Designing a minibinder against a MaoC-like domain

How do you grip a surface that offers backbone hydrogen bonds, greasy side chains and charges, all close together? That is the problem posed by our target, a MaoC-like domain-containing protein from Pseudomonadota. Polar groups that give up water need new partners, and nonpolar groups need a shape that fits. Every structure and every change in binding here comes from computation, and none from measurement.

Here is the target: MSAPGISPAAPPDAFVGASLGTDVLHLSLQRLVMVAGANRDFAPAHSDSEAARQGGAPAAFADVIFVFALFERLLMQWSGPRGRITRMGPLKIKDFLICGQDVSSTGTIESVRSVPGPDGVPWGEVMAKITLSQPDGREPVSGSATILVPRARGADT

And here is our 66-residue starting minibinder: SEDLEMSLEIPFPDGSYITLRIRADSDLPDDMVSIRLTRTDPDGNEEVTDEVVKAEDAPAVINALL

Modelled complex:
């Protein structure tokens, strides 16, 4: 990749410094249970509804899977359904998410390159810095992600 | 290719940390992922656990490892 920052293979709004937008979700215990129960896929998994043990780190792994799910939602919302996440991480988990507050996810594009796409046509490879924040000023999670996006906005078979 | 890597690090106050890596790649069947969990103690000693599981089972396996 010789021209990081722009690519004719990527959508025109994919450029260094562009925002992925902001995705906000109110984090309640009921919402965690409902989201996990409705989604049987990898993210956002709720592996144990009997996790009544709040004294230990009862949601540590649940927070991990939910964190991946939050960033996946942000990325796919930005890219559209044809986007293909190739890397999420490394993420640094600096704190737990606190229930009873909103969680905001966002990202900023750091590089854009042209790469071979899954359909044999070049696609944009977009790398972004991504973060989660909560209203009290904490940033529980930060890291990076890479997503492949085609130039064509509409579905084209 | 259908390669995907997801990873994270959880640091603890004593200087230890957990690294989790979940990977799908062309060397695995389409419905499988590899999971690597590394526990690093404050002195830098690592304990590594590797699993190859169906993607639908990955959350439960990660829970059991954590």
């Amino acid at each position: 990749m010789s021209a990081p920052g722009i690519s004719p293979a990527a959508p025109p709004d994919a450029f260094v410094g562009a925002s992925l937008g902001t995705d906000v979700l109110h984090l309640s215990l009921q919402r965690l249970v409902m989201v996990a129960g409705a989604n049987r896929d990898f993210a956002p998994a709720h592996s144990d509804s009997e996790a009544a043990r709040q004294g230990g780190a009862p949601a540590a792994f649940a927070d991990v899977i939910f964190v991946f799910a939050l960033f996946e939602r942000l990325l796919m919302q930005w890219s559209g359904p044809r986007g293909r996440i190739t890397r999420m991480g490394p993420l640094k988990i600096k704190d737990f998410l606190i229930c009873g507050q909103d969680v905001s996810s966002t990202g900023t594009i750091e590089s854009v390159r042209s790469v071979p796409g899954p359909d044999g046509v070049p696609w944009g490879e977009v790398m972004a810095k991504i973060t989660l924040s909560q209203p009290d000023g904490r940033e529980p999670v930060s890291g990076s992600a890479t997503i492949l996006v085609p130039r064509a906005r509409g579905a084209d078979t | 290719s259908e390669d995907l890597e997801m990873s994270l690090e959880i640091p603890f106050p004593d200087g230890s940390y957990i690294t989790l890596r979940i990977r799908a790649d062309s060397d695995l069947p389409d419905d499988m992922v590899s999971i690597r969990l590394t526990r690093t103690d404050p002195d830098g000693n690592e304990e590594v656990t590797d699993e190859v599981v169906k993607a639908e089972d990955a959350p439960a396996v990660i829970n059991a490892l954590l």

The binder's first strand pairs with the target backbone at T86, M88, L91 and I93. Beside that stretch, a target helix presents V64, I65 and F68, and nearby lie the target's N39, R40 and D41. All edits are in the binder, and each mutant is built on and compared with the best design so far, the incumbent.

1. We begin with S7Y and P59N, probably a much worse binder. On the first strand, tyrosine keeps serine's backbone bonds to target M88 and L91 and adds contact with R87 and P90. In the binder's helix, proline only grazes target D41, whereas asparagine meets N39 and I65 and hydrogen-bonds to target D63. These added contacts do not explain the loss, and we keep the starting design.

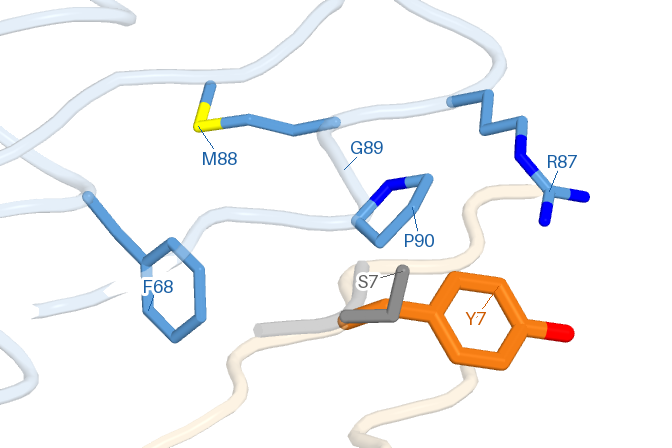
S7Y beside target R87, M88 and P90, with the old side chain gray, the new one orange and target residues blue. Here and below, any dashes link polar atoms that lie close in one sampled model; the text counts only contacts that most of the models share.

2. With E2P and L8A installed, we expect a superior binder. In the first strand, leucine touches target V64, F68, L91 and I93, while alanine retains F68 and I93. The new loop proline skims target R84 and T86, and binder D57 gains a salt bridge to target R40. Perhaps the smaller side chain lets the partners settle together, though neither edit is isolated. This becomes the incumbent.

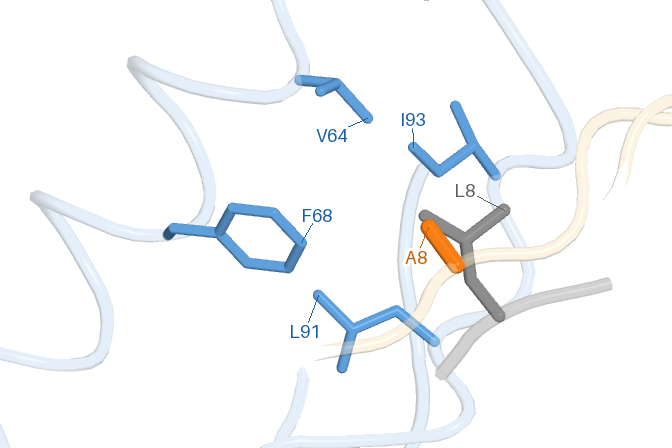
L8A among target V64, F68, L91 and I93.

3. For D3T and L20F, the predicted verdict on binding is steady. Position 3, in the first strand, stays marginal near target T86. On the second strand, phenylalanine turns leucine's light touch on target V64 and F68 into real packing. Binder P11 and L66 gain contacts, but binder E5 loses its salt bridge to target R87. The changes may offset one another, and the incumbent stays.

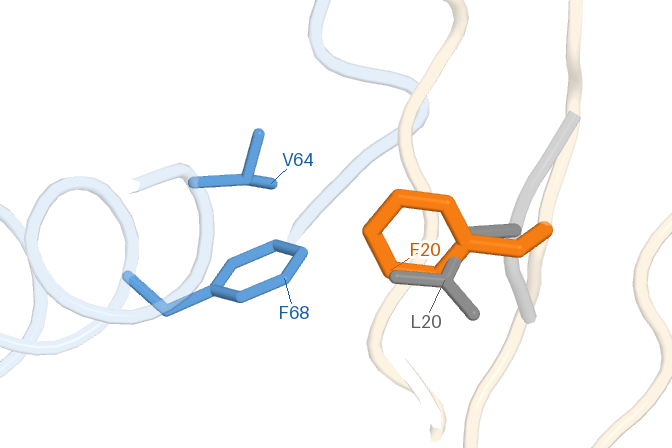
L20F beside target V64 and F68.

4. The L4F, L66Y mutant loses predicted affinity. In the first strand, phenylalanine lies against target I85 and T86, just as leucine does. At the binder's tail, tyrosine gives up leucine's contact with target F61 and only brushes V64. The rings reach no substantial new surface, and we drop both.

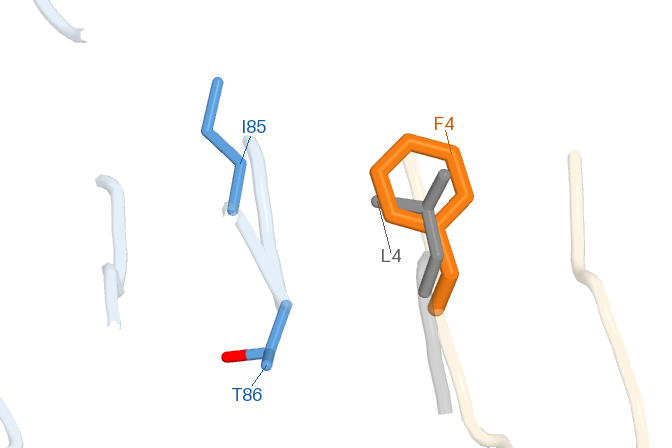
L4F beside target I85 and T86.

5. A8V with I22L is computed to be unfavorable for binding. Valine regains target V64 and L91, recreating the contacts of the original L8, while second-strand position 22 slackens against target F68. Crowding at position 8 would fit the second mutant's result, but the looser hold on F68 could also be responsible. We keep the incumbent.

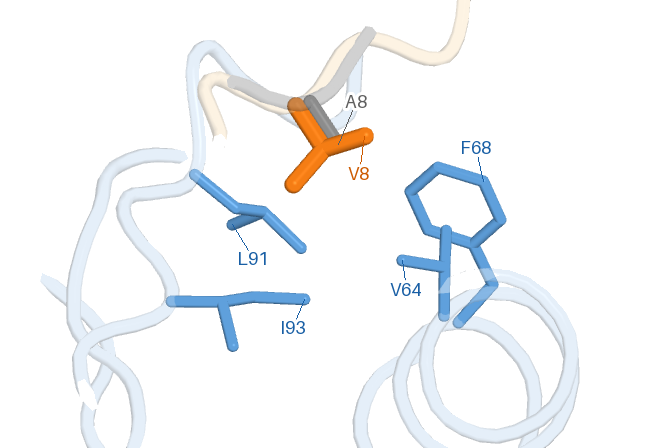
A8V among target V64, F68, L91 and I93.

6. Next come E5D and A8G, probably a far weaker binder. In the first strand, aspartate preserves glutamate's backbone bonds and its salt bridge to target R87. Glycine loses alanine's packing against target F68 and I93, and the bridge from binder D57 to target R40 disappears. Both new residues are poor strand formers, which may contribute. Neither is kept.

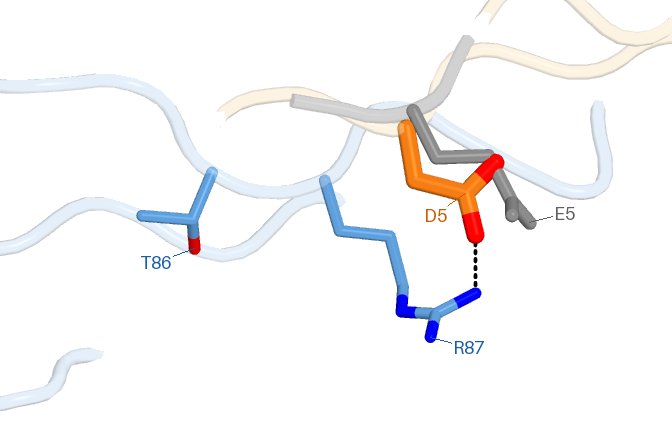
E5D beside target T86 and R87.

7. With E5Y and D57Y installed, the binder is predicted to be markedly inferior. Y5 keeps its backbone bonds but merely rests against target R87, and Y57, in the helix, loses hold of target R40. Both salt bridges are gone, and binder P59, A60 and N63 lose or exchange partners. A displaced helix is a plausible cause, and we discard the pair.

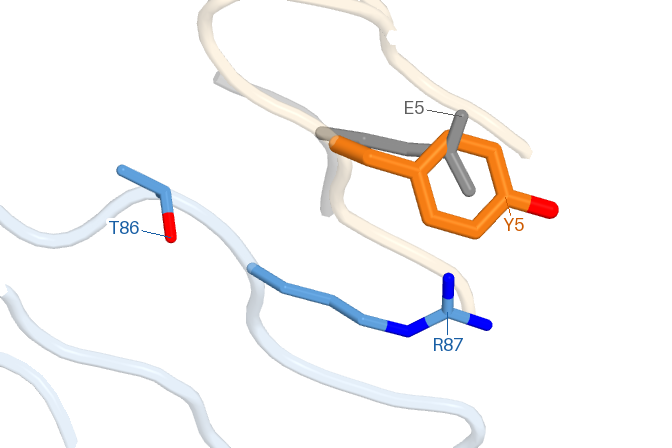
E5Y beside target T86 and R87.

8. For L20W and P59N, the computed verdict is sharply worsened binding. Tryptophan presses on target V64 and F68, which leucine only grazes. In the incumbent, P59 sits against target N39 and I65; asparagine keeps only I65, and neighboring binder A60 leaves target R40. P59N has now appeared in two large losses, so we suspect it, without having seen it alone. The incumbent stands.

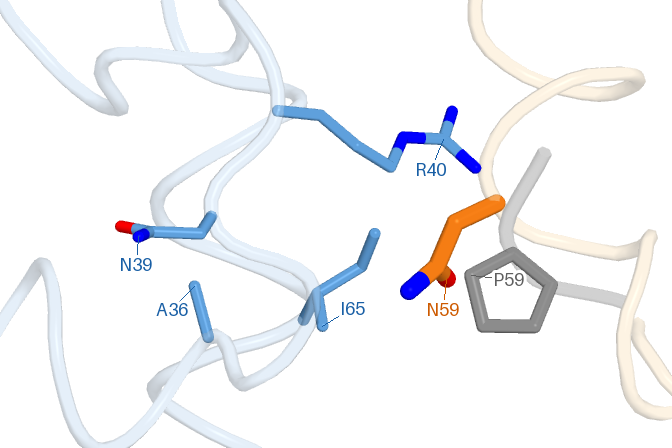
P59N near target N39, R40 and I65.

9. The D3Y, A8R mutant loses a great deal of predicted affinity. The complex cannot be modelled reliably, so we have no new contacts to read. D3 is peripheral, but A8 faces target F68 and I93, where a long, charged arginine would probably find neither room nor a partner. We keep neither edit.

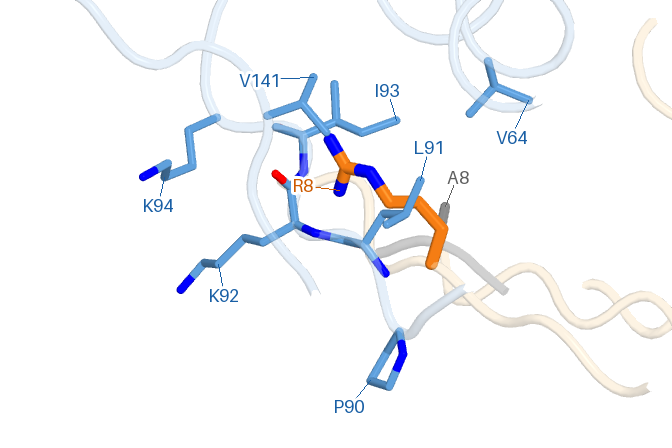
A8R, laid onto the earlier design's pose, near target V64, L91 and I93.

10. P11L with A55R is predicted to be favorable for binding. Proline, late in the first strand, hardly reaches target I93. Leucine makes a backbone hydrogen bond to it and lies along target K92 and K94, while binder L20 settles against target F68. Helix position 55 has no lasting contact before or after. Leucine supplies the backbone NH that proline lacks, so extended strand pairing is the likely explanation, though A55R may contribute. This is our new incumbent.

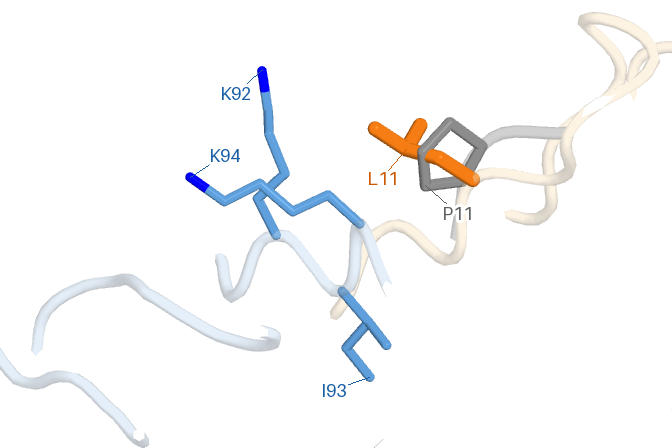
P11L beside target K92, I93 and K94.

11. Now take M6L and F12K, probably a neutral change. In the first strand, leucine keeps methionine's contact with target F68 but loses M88, and binder L20 slips off F68. Position 12 stays clear of the target either way. The site appears to accept either aliphatic shape at position 6, and the incumbent remains.

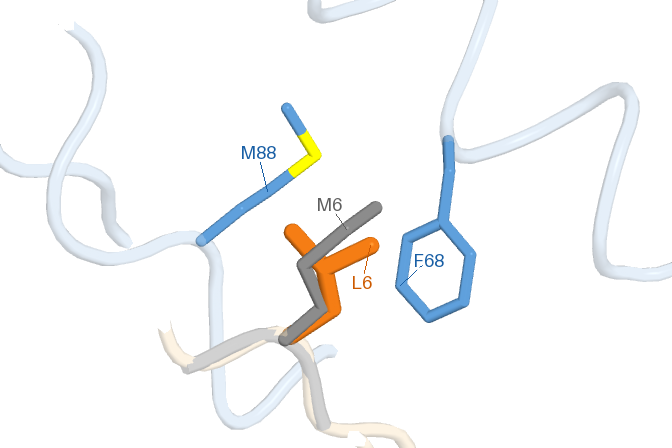
M6L beside target F68 and M88.

12. With S7V and A60D installed, we expect an equivalent binder. Valine preserves serine's backbone bonds and adds contact with target P90. In the helix, aspartate adds a salt bridge to target R40, which alanine simply leans on. Binder L20 again leaves target F68. Exposed salt bridges compete with water, which may limit their value. We carry neither forward.

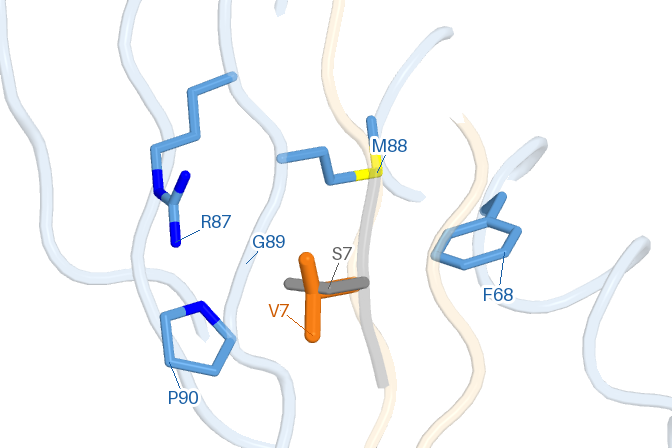
S7V beside target R87, M88 and P90.

13. For E5L and N63Q, the modelled verdict is steady binding. Leucine retains the backbone bonds to target T86 and M88, replacing the R87 salt bridge with packing. In the helix, position 63 shifts from target D41 to F61. The charge at position 5 therefore looks dispensable, but we stay with the incumbent.

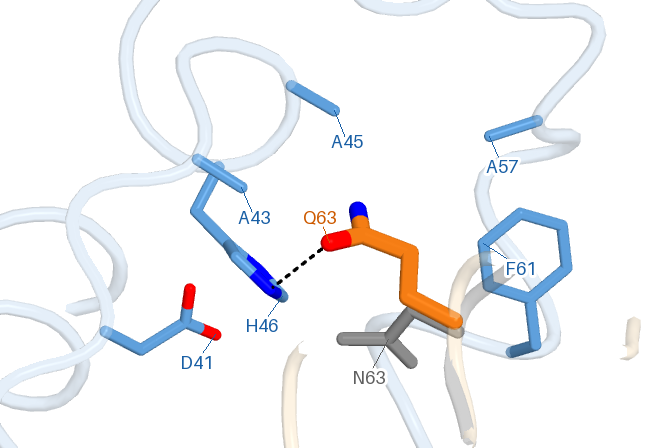
N63Q near target D41 and F61, with the old binder laid onto the new pose.

14. The I10F, L11I mutant loses affinity in the prediction. Phenylalanine adds target V64 to isoleucine's contact with I93. Next door, I11 loses the backbone bond to target I93 and the packing along K92 and K94, while binder A8 and L20 leave target F68. A bulky ring or a side chain branched near the backbone may lift this end of the strand. Both edits are dropped.

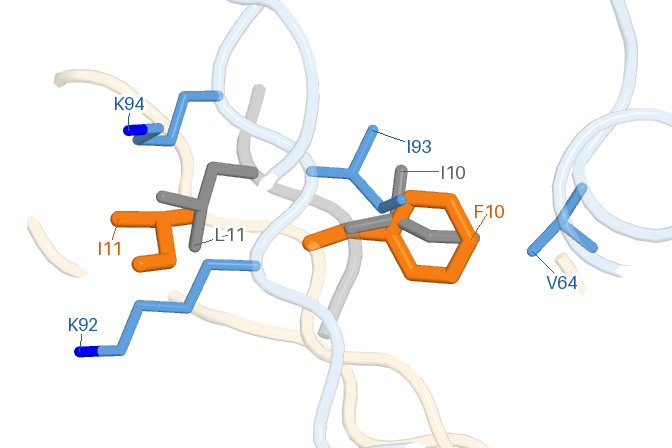
I10F and L11I beside target V64, K92, I93 and K94.

15. D3N with A60G is predicted to be neutral for binding. Position 3 still skims target I85 and T86. Glycine loosens alanine's contact with target R40, binder P59 and I62 leave target I65, and binder L20 leaves target F68. These contacts seem to have some slack, and the incumbent is unchanged.

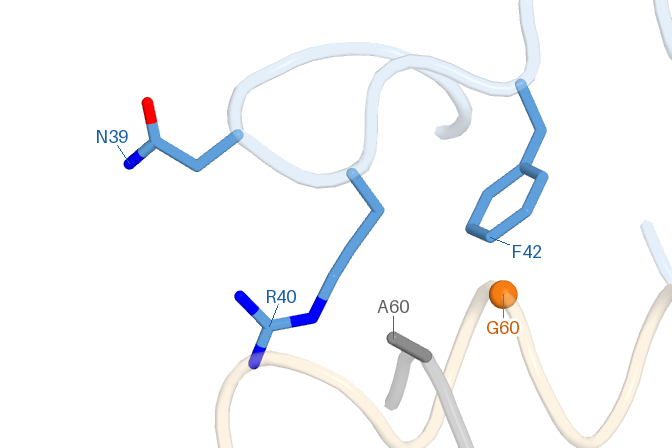
A60G near target N39, R40 and F42.

16. We turn to M6L and D43E, probably an equally good binder. Again leucine holds target F68 without M88, and binder L20 loses F68. Binder loop position 43 remains off the interface. This supports the view that M6L is tolerated, though we do not adopt either edit.

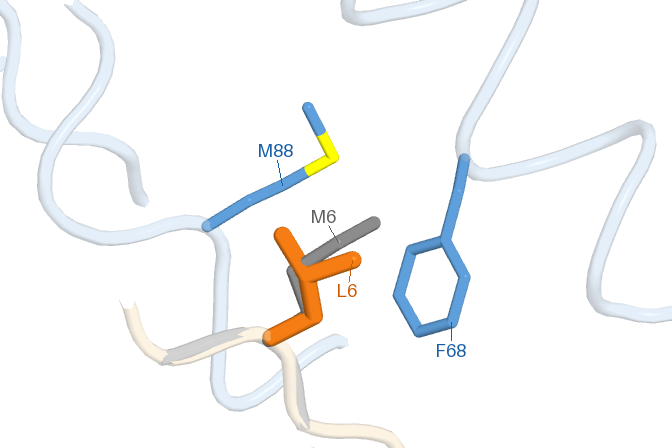
M6L next to target F68 and M88.

17. With E5P and M6L installed, we expect a far inferior binder. L6 behaves as before, but P5 loses both the backbone bond to target T86 and the salt bridge to R87. M6L has twice been tolerated, and E5L dispenses with the bridge, so the evidence points to proline interrupting the strand pairing. We keep the incumbent.

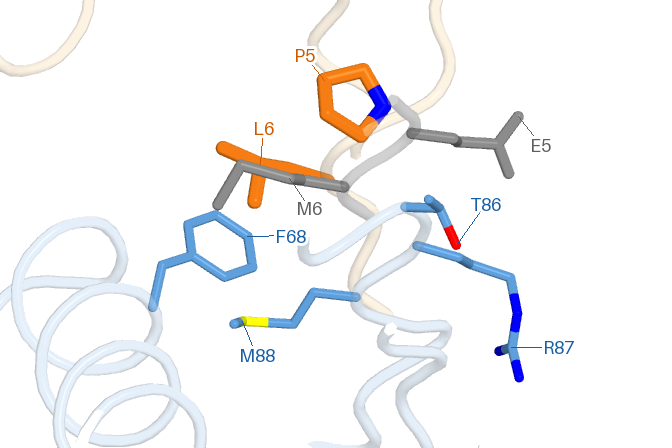
E5P and M6L beside target F68, T86, R87 and M88.

18. For E5R and S7P, the predicted verdict is severely worsened binding. No trustworthy arrangement of the complex emerges. We can only infer that proline disrupts serine's backbone pairing with target M88 and L91, and that arginine may repel target R87, glutamate's former partner. Neither edit survives.

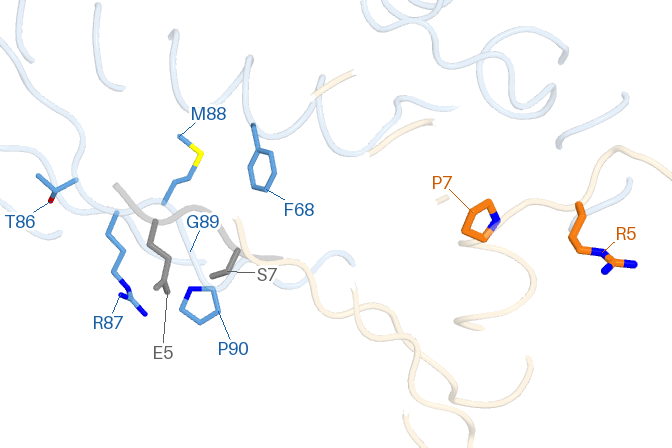
S7P and E5R, laid onto the earlier design's pose, near target T86, R87, M88 and P90.

The best design overall is the tenth mutant, carrying E2P, L8A, P11L and A55R. It is predicted to bind better than the start, with a confidently modelled interface.

Its sequence is: SPDLEMSAEILFPDGSYITLRIRADSDLPDDMVSIRLTRTDPDGNEEVTDEVVKREDAPAVINALL

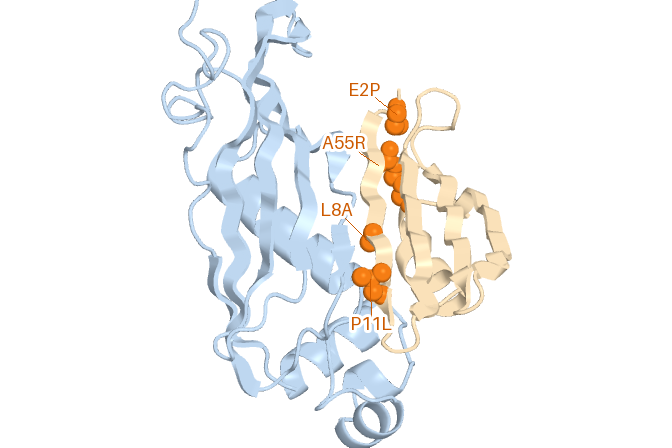
The final complex, with the target pale blue, the binder pale orange and side chains that differ from the start as orange spheres.

So what does this target want? The predictions favor an unbroken strand, with binder positions 5, 7, 9 and 11 hydrogen-bonded to the target backbone from T86 to I93. Position 5 accepts glutamate or leucine, position 7 serine or valine, and position 11 does best with leucine. For hydrophobic packing, they favor leucine at 4, methionine or leucine at 6, a small alanine at 8, and isoleucine at 10 and 22, with L20 helping to cover target V64 and F68. In the binder's helix, they favor keeping P59 against target N39 and I65, while positions 60 and 63 are more forgiving.

Since the edits come in pairs, individual preferences remain inferences. The predictions argue against proline at the pairing positions, against glycine or larger side chains at 8, and against adding aromatic bulk merely to gain contact.